A glutamate sits in a loop at the middle of this site, with helices to one side and strands to the other. It belongs to our target, a bacterial helix-turn-helix transcriptional regulator of the ArsR family. The binder is an antibody Fv, with chains VH and VL each numbered sequentially. All structures and effects on binding described here are computed predictions, not laboratory measurements.

Target sequence: MDFDKTKNYAREAEILKALGHPVRLKIVAGLLSETCNVKKIWECLELPQATVSQHLALLKSKGIIEGHRTGVEVFYTVISDDARRIVQAVFQLSNPL

Starting design: VH: QVQLVQSGAEVKKPGSSVKVSCKASGYSFTVASYHWVRQAPGQGLEWMGWILPLFDKAQYNEKFKGRVTITADKSTSTAYMELSSLRSEDTAVYYCARHFMDEIYWGQGTTVTVSS VL: DIQMTQSPSSLSASVGDRVTITCKASQNIIRFLAWYQQKPGKAPKSLISSASTLQSGVPSRFSGSGSGTDFTLTISSLQPEDFATYFCQQRLNPPYTFGQGTKVEIK

A model of the two together, with the target as the first chain:
Amino acid sequence: MDFDKTKNYAREAEILKALGHPVRLKIVAGLLSETCNVKKIWECLELPQATVSQHLALLKSKGIIEGHRTGVEVFYTVISDDARRIVQAVFQLSNPL
Amino acid sequence: QVQLVQSGAEVKKPGSSVKVSCKASGYSFTVASYHWVRQAPGQGLEWMGWILPLFDKAQYNEKFKGRVTITADKSTSTAYMELSSLRSEDTAVYYCARHFMDEIYWGQGTTVTVSS
Amino acid sequence: DIQMTQSPSSLSASVGDRVTITCKASQNIIRFLAWYQQKPGKAPKSLISSASTLQSGVPSRFSGSGSGTDFTLTISSLQPEDFATYFCQQRLNPPYTFGQGTKVEIK
């Protein structure tokens, strides 16, 4: 296995840290299913709103997800290709993105 | 590759129920959502509901007023849709569709005919 | 419920023509829109997701554009296999409603 020694991997490591939490992994997986990307994602995950909001803010700050406002509502999508690939690998998905 | 194979055609009497299966292969079953969509003869497409097996979460189109039940069996990688109190206007082709990561795959469809 | 209106309901075109189909949502759906192709007696086939993302195996002559309420499917050079009915679907909020369809016929 040959690593690119000129690359510091800091960005990839930050993504792995952000996904290394059961709730955040579930949030990203739910968004990738394209059915839990509504403003009531805490209801979809059956978790307290305050808990989910803290995790969404962290995922957003790391560039993994993006919020989209429609009036008073915010909808989230996964924008990190690395996060998509990591989640695919965790759940043993066979296809590339 | 993803494949969705649905159960065969059914002929039902009004007032009865039908349960259609959708067996998935080629991908992890639990992380994707499975949607049910129907199409009456000569008509457009109508969304019925979805299930996400990872969270054991389903949601339904209110139009069906609790007549529809969507379930999943993780051990067989199979989603099910059951429609009860059948009426003649429920005659349609019923499709399952798998959604994950901007990829959408459809089953071949199951024809359900409701007649007396 | 979010209403999806397609235009036109049908069109006639020749092989090689540029074809444009529009889809209008009754409220802002951001980019949560998919396009499907359906031939008689067959299941729908996915063409475009998230307004503009081409599905695997779909020819590059298909493209999608738009955001908010107004969306367009374009076929840059119509081929014989493209004569079909095309549907849009909003995927923002359930019920995930479809447009009424656009039938593309050979002229």

That glutamate, target Glu34, starts in a salt bridge with VL Arg91. VH covers the helical side, including target Leu32 and Phe91, while VL lies across the strands around target Phe75.

## Design 1

Q: What happens with VL Ile30→Glu/Phe32→Leu/Arg91→Asn, in CDR-L1 and CDR-L3?

A: The modelled interface deteriorates sharply, and no reliable pose emerges. The original residues cover target Phe75 and Thr77 and pair with target Glu34. Giving up nonpolar surface and a salt bridge could both hurt, but their shares cannot be separated.

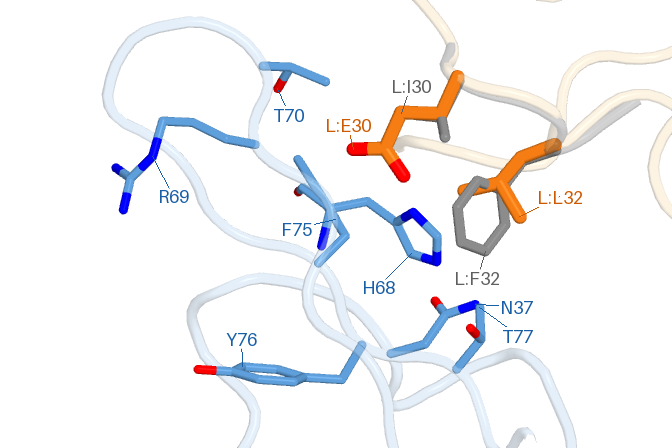
VL Phe32→Leu/Ile30→Glu is overlaid on the earlier pose, with old side chains gray, new ones orange, and target residues, including Phe75 and Thr77, blue. In every panel, a dashed line is a polar contact in that particular model; a bond that most other predictions lack is treated as absent in the text.

## Design 2

Q: How about VH Leu54→Phe/Phe55→Lys in CDR-H2, with VL Phe32→Asn/Leu92→Ile?

A: The predicted effect is strongly negative, leaving the binder's placement uncertain. VH Phe55 normally nestles among target Lys26, Gly30, Cys36 and Leu45. Lysine plausibly suits this largely nonpolar patch poorly, though any of the mutations may contribute.

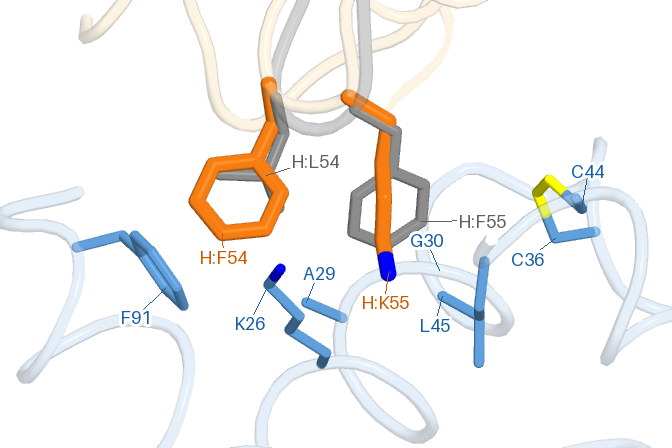
VH Phe55→Lys/Leu54→Phe is overlaid on the earlier pose near target Lys26, Leu45 and Phe91.

## Design 3

Q: What does VL Leu92→Arg, in CDR-L3, do alone?

A: It has a large negative predicted effect. The leucine rests against target Phe75, and the arginine variant has no dependable pose. Added positive charge may be unwelcome in the loop as it stands, but no contacts confirm this.

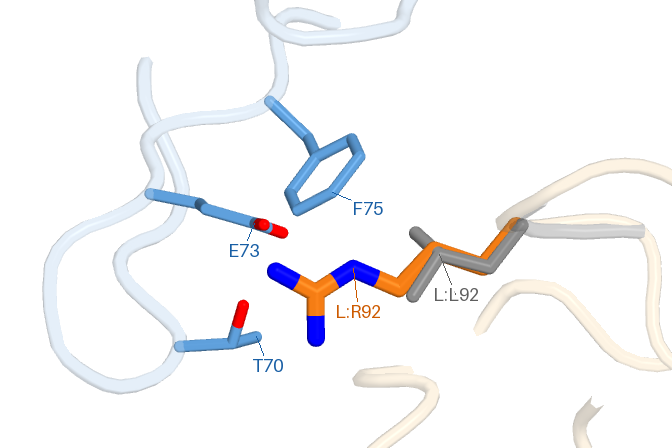
VL Leu92→Arg is superimposed on the earlier pose beside target Glu73 and Phe75.

## Design 4

Q: Suppose we make VH Leu54→Ile/Asp102→Ala/Tyr105→Arg, across CDR-H2 and CDR-H3?

A: The modelled interface deteriorates. VH Ile54 still meets target Phe91, and VH position 105 has no stable contact either way. The likeliest cost is at VH position 102, where alanine removes a like charge near target Glu34 but loses a backbone hydrogen bond to it and a salt bridge to target Arg84.

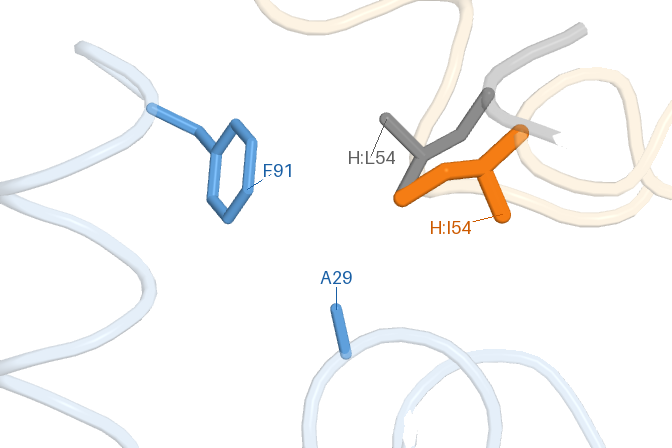
VH Leu54→Ile appears with target Ala29 and Phe91.

## Design 5

Q: And VL Phe32→Asn by itself, in CDR-L1?

A: The predicted effect is strongly negative, with no trustworthy pose. The ring lies against target Asn37 and Thr77, and a small polar amide probably cannot replace that broad surface.

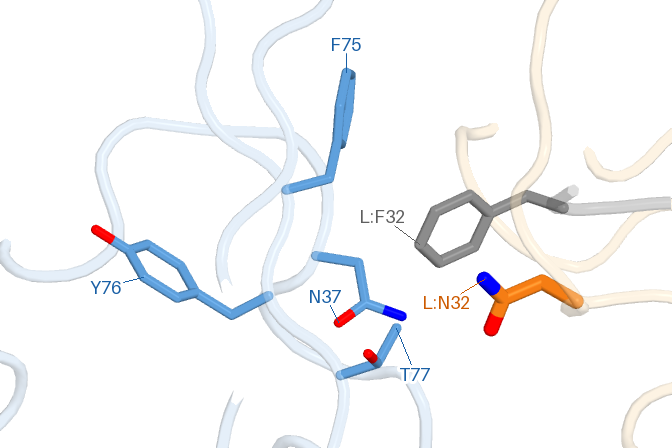
VL Phe32→Asn is shown near target Asn37, Phe75 and Thr77.

## Design 6

Q: What follows from VH Gly26→Thr/Ser33→Leu in CDR-H1, plus VL Ile30→Leu?

A: The modelled interface deteriorates severely, and the pose becomes uncertain. VH Gly26 has no lasting contact, but VH Ser33 hydrogen-bonds to the backbone of target Ser33, which a leucine side chain cannot do. Reshaping VL Ile30 against the strands may also matter.

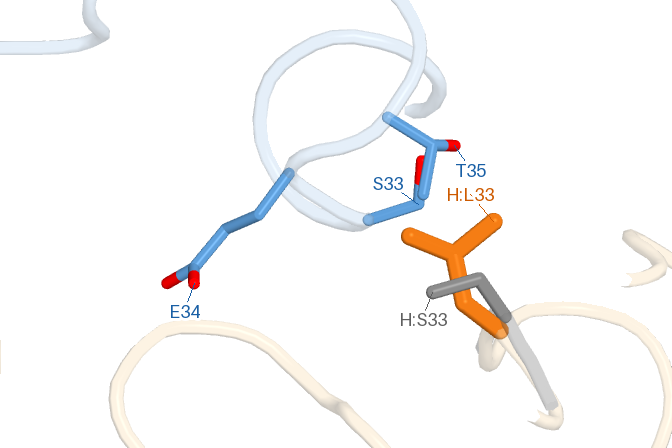
VH Ser33→Leu is overlaid on the earlier pose beside target Ser33, Glu34 and Thr35.

## Design 7

Q: What do you expect from VH Met101→Phe, in CDR-H3?

A: The predicted effect is positive. Phenylalanine keeps the backbone hydrogen bond to target Leu32 and contact with target Leu32 and Arg84, while leaving target Gln88. The pose shifts: CDR-H1 gains hydrogen bonds to target Ser33 and Glu34, and VH loses contacts with target Thr35 and Cys36. A rigid ring may seat better than flexible methionine. This becomes the best design so far.

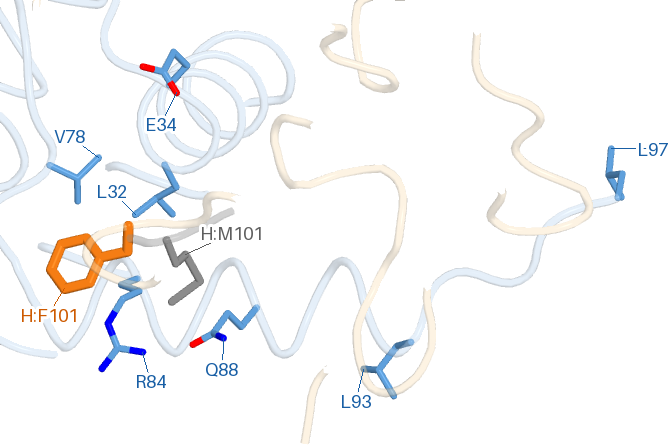
VH Met101→Phe is drawn with target Leu32, Arg84 and Gln88.

## Design 8

Q: On that background, how does VH Phe55→Leu fare with VL Ile30→Met/Phe32→Leu/Leu92→Gln?

A: The modelled interface deteriorates greatly, with no credible placement. One lost ring lay against target Gly30 and Leu45, the other against target Thr35 and Thr77. Thinning the contact on both chains is a reasonable explanation.

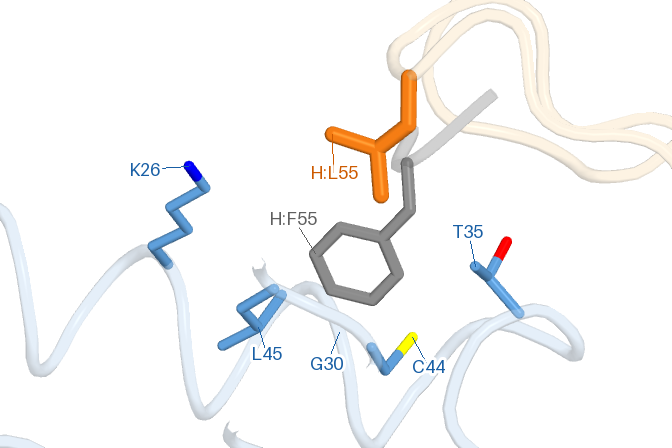
VH Phe55→Leu appears among target Lys26, Gly30, Cys44 and Leu45.

## Design 9

Q: What about VH Tyr27→Gln/Leu54→Ile/Phe100→Lys, spanning all the VH CDRs, with VL Arg91→Lys?

A: Here the predicted effect is strongly negative and the pose unresolved. VH Phe100 sits against target Leu32, Arg84 and Gln88. Lysine would bring positive charge toward that arginine, one possible cause among several.

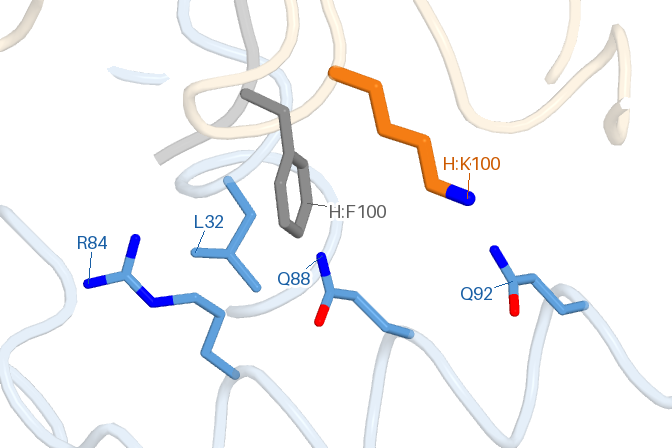
VH Phe100→Lys is shown with target Leu32, Arg84 and Gln88.

## Design 10

Q: How does CDR-H1 respond to VH Val31→Lys?

A: The modelled interface deteriorates sharply, and the binder cannot be placed reliably. Valine touches target Ala29 and Phe91, a nonpolar spot that probably accommodates a long, charged side chain poorly.

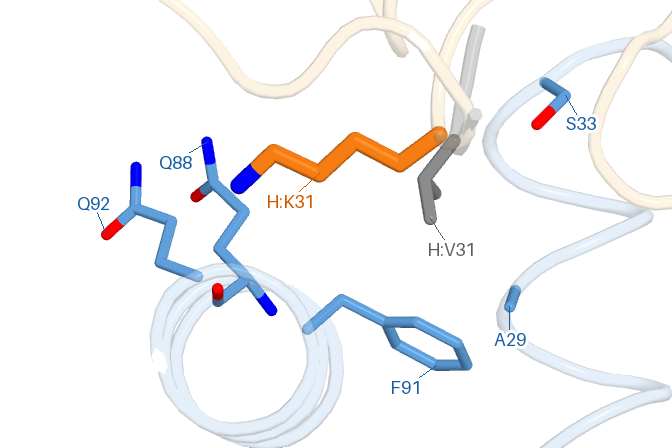
VH Val31→Lys is superimposed on the earlier pose near target Ala29 and Phe91.

## Design 11

Q: What comes of VH His99→Ala/Phe101→Leu in CDR-H3, with VL Phe32→Tyr?

A: A large negative effect is predicted, and the pose shifts. VL Tyr32 gains hydrogen bonds to target Asn37 and the backbone of target Tyr76. However, VH Ala99 loses histidine's bonds to target Ser33 and Glu34, and VH Leu101 loses the backbone bond to target Leu32. The central losses seem to outweigh the gains.

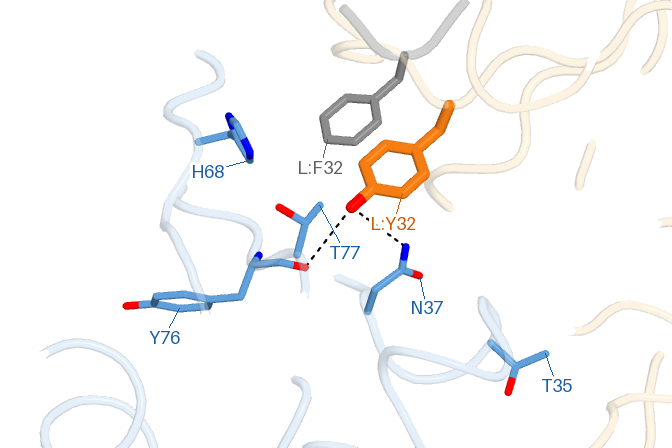
VL Phe32→Tyr appears beside target Asn37, Tyr76 and Thr77.

## Design 12

Q: And if we combine VH Val31→Thr with VL Phe32→Thr/Leu92→Val?

A: The modelled interface deteriorates badly, leaving no dependable pose. The mutations would put a hydroxyl near target Phe91, remove the ring over target Thr77 and shorten the reach toward target Phe75. Design 5 makes the missing ring a likely contributor.

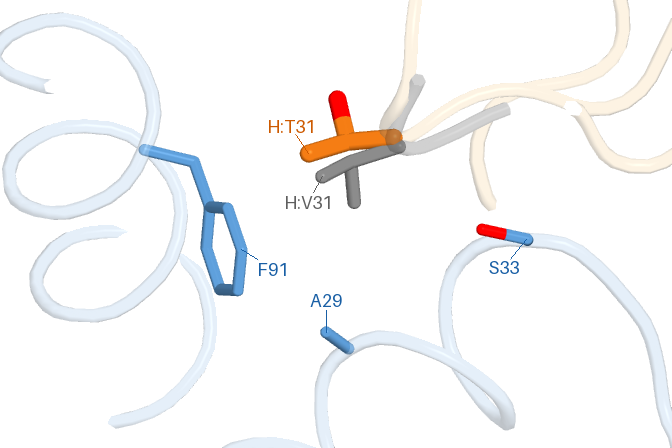
VH Val31→Thr is overlaid on the earlier pose with target Ala29, Ser33 and Phe91.

## Design 13

Q: Where does VH Tyr27→Phe/Phe100→Thr/Phe101→Ile take us?

A: The predicted effect is negative. VH position 27 only grazes the target, before and after. VH Thr100 merely brushes target Leu32 and Ser33, and VH Ile101 keeps its backbone bond without the ring's packing. Salt bridges gained to target Glu46 and Arg84 apparently do not compensate.

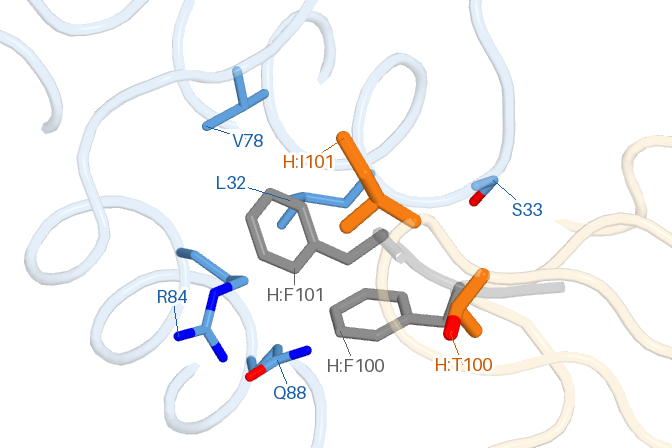
VH Phe101→Ile/Phe100→Thr is drawn with target Leu32, Arg84 and Gln88.

## Design 14

Q: What happens in CDR-L1 and CDR-L3 with VL Asn28→Leu/Phe32→Trp/Asn93→Arg?

A: The predicted effect is roughly neutral. VL Leu28 settles against target Thr70, VL Trp32 hydrogen-bonds to target Thr35 and reaches target His68, and VL Arg93 forms a salt bridge with target Glu73. The contacts do not explain the lack of gain, and these mutations are not kept.

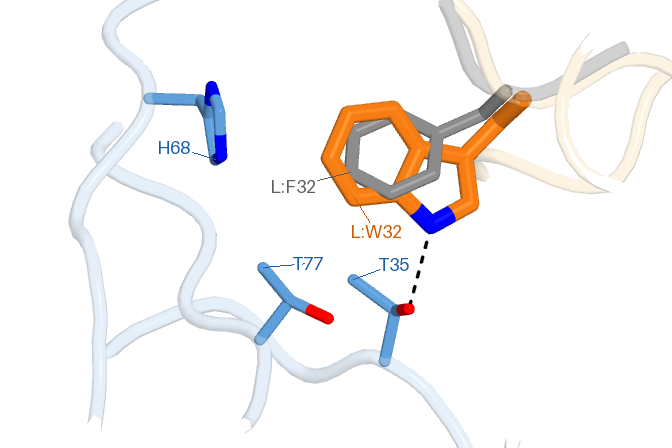
VL Phe32→Trp is shown with target Thr35, His68 and Thr77.

## Design 15

Q: How about VH Ser33→Gly/Phe55→Trp with VL Phe32→Tyr/Pro94→Phe?

A: The modelled interface deteriorates. VH Trp55 occupies much the same patch, VL Tyr32 bonds to the backbone of target Tyr76, and VL Phe94 finds no steady partner. VH Gly33 loses serine's hydrogen bonds to target Ser33 and Glu34, perhaps the main cost.

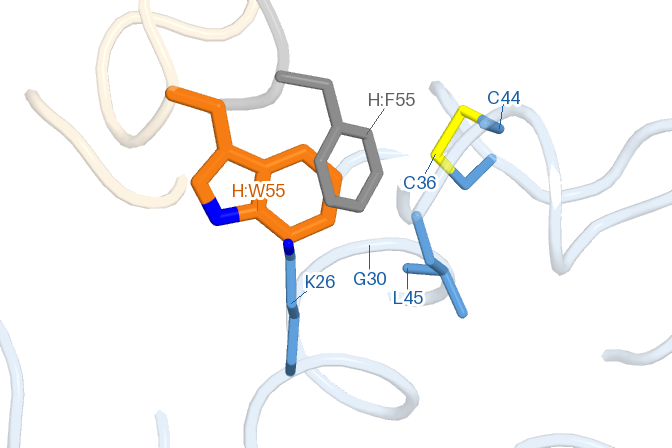
VH Phe55→Trp appears among target Lys26, Gly30, Cys36 and Leu45.

## Design 16

Q: What would you predict for VH Thr30→Asn/His99→Ser/Phe101→Tyr?

A: The modelled interface improves, with a shift in pose. VH Tyr101 retains phenylalanine's contacts, reaches target Val78 and hydrogen-bonds to target Asp81. VH Ser99 keeps a hydrogen bond to target Glu34, while VH Asn30 has no stable contact. The hydroxyl-bearing ring may help, though its effect is not isolated. All three mutations enter the best design so far.

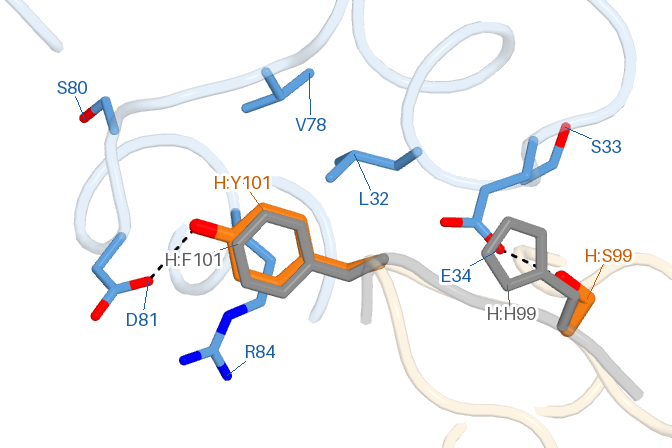
VH Phe101→Tyr/His99→Ser is drawn with target Leu32, Glu34, Val78 and Asp81.

## Design 17

Q: From there, what does VH Phe55→Leu/Ser99→Gly/Tyr101→Leu do with VL Asn93→Ser?

A: Its predicted effect is strongly negative. VH Leu55 loses target Ala29, Gly30 and Cys36, VH Gly99 drops the bond to target Glu34, and VH Leu101 leaves target Val78, Asp81 and Arg84. VL Asn93 had only glancing contacts, so the VH losses probably dominate.

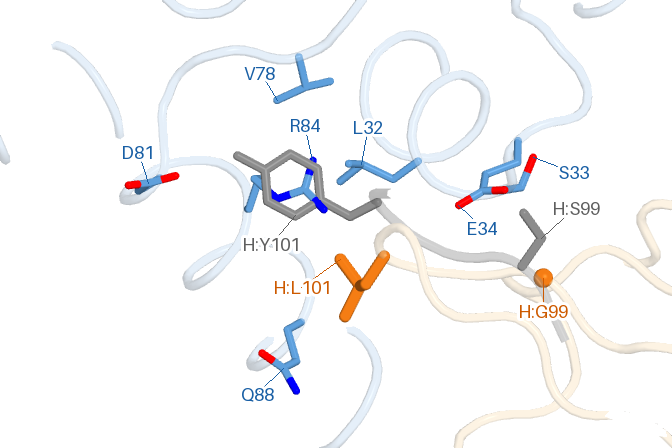
VH Tyr101→Leu/Ser99→Gly is shown with target Leu32, Glu34, Asp81 and Arg84.

## Design 18

Q: What happens with VH Ser28→Asp/Asn30→Lys in CDR-H1 and VL Leu92→Arg/Asn93→Asp in CDR-L3?

A: The predicted effect is positive, and the mutations are kept. VH Asp28 trades a hydrogen bond to the backbone of target Gln92 for one to target Gln88. VH Lys30 lies along target Phe91 and bonds to target Ser94. VL Arg92 maintains contact with target Phe75, while VL Asp93 skims target Val38 and Lys39.

Recall that the same arginine, alone, has a large negative predicted effect in Design 3. The neighbouring aspartate may balance its charge, or the altered VH may accommodate it; the contacts do not decide.

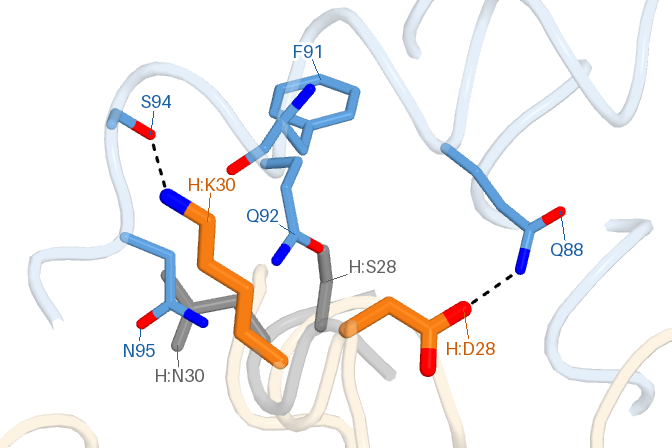
VH Ser28→Asp/Asn30→Lys appears with target Gln88, Phe91 and Ser94.

## What the target wants

Design 18 is the best overall, with a modelled interface that is confidently predicted and greatly improved over the start. It carries VH Ser28→Asp/Thr30→Lys/His99→Ser/Met101→Tyr and VL Leu92→Arg/Asn93→Asp.

Final design: VH: QVQLVQSGAEVKKPGSSVKVSCKASGYDFKVASYHWVRQAPGQGLEWMGWILPLFDKAQYNEKFKGRVTITADKSTSTAYMELSSLRSEDTAVYYCARSFYDEIYWGQGTTVTVSS VL: DIQMTQSPSSLSASVGDRVTITCKASQNIIRFLAWYQQKPGKAPKSLISSASTLQSGVPSRFSGSGSGTDFTLTISSLQPEDFATYFCQQRRDPPYTFGQGTKVEIK

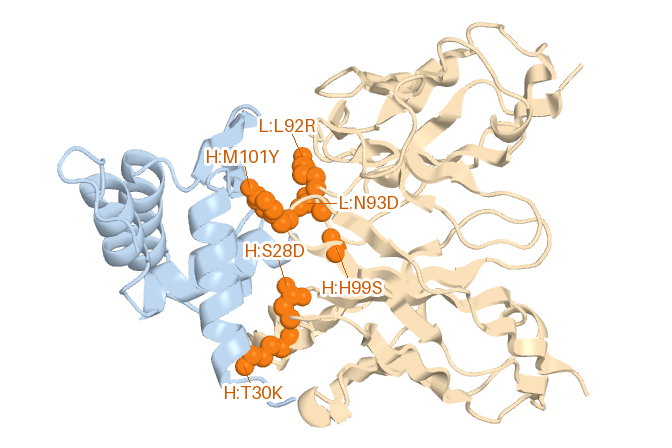
The final complex shows the target in pale blue and the binder in pale orange, with side chains that differ from the start as orange spheres.

The predictions favor aromatic rings spread across the site: VH positions 100 and 101 against target Leu32 and Arg84, VH Phe55 near target Gly30 and Leu45, and VL Phe32 over target Phe75 and Thr77. Single mutations support this at VH position 101 and VL position 32; elsewhere the evidence comes from combinations. The bond from VH Tyr101 to target Asp81 does not persist in the final model, so its ring and backbone bond look like the steadier features.

At the centre, the predictions favor polar side chains at VH positions 33 and 99 that can hydrogen-bond to target Ser33 or Glu34. Beside target Phe91, they favor compact, nonpolar VH Val31, with lysine accepted at VH position 30 but not 31. They disfavor replacing the rings with smaller or charged residues, stripping the central hydrogen bonds, and introducing VL Arg92 alone into the starting design. Extra polar contacts at the edges are not expected to make up for losses in the core.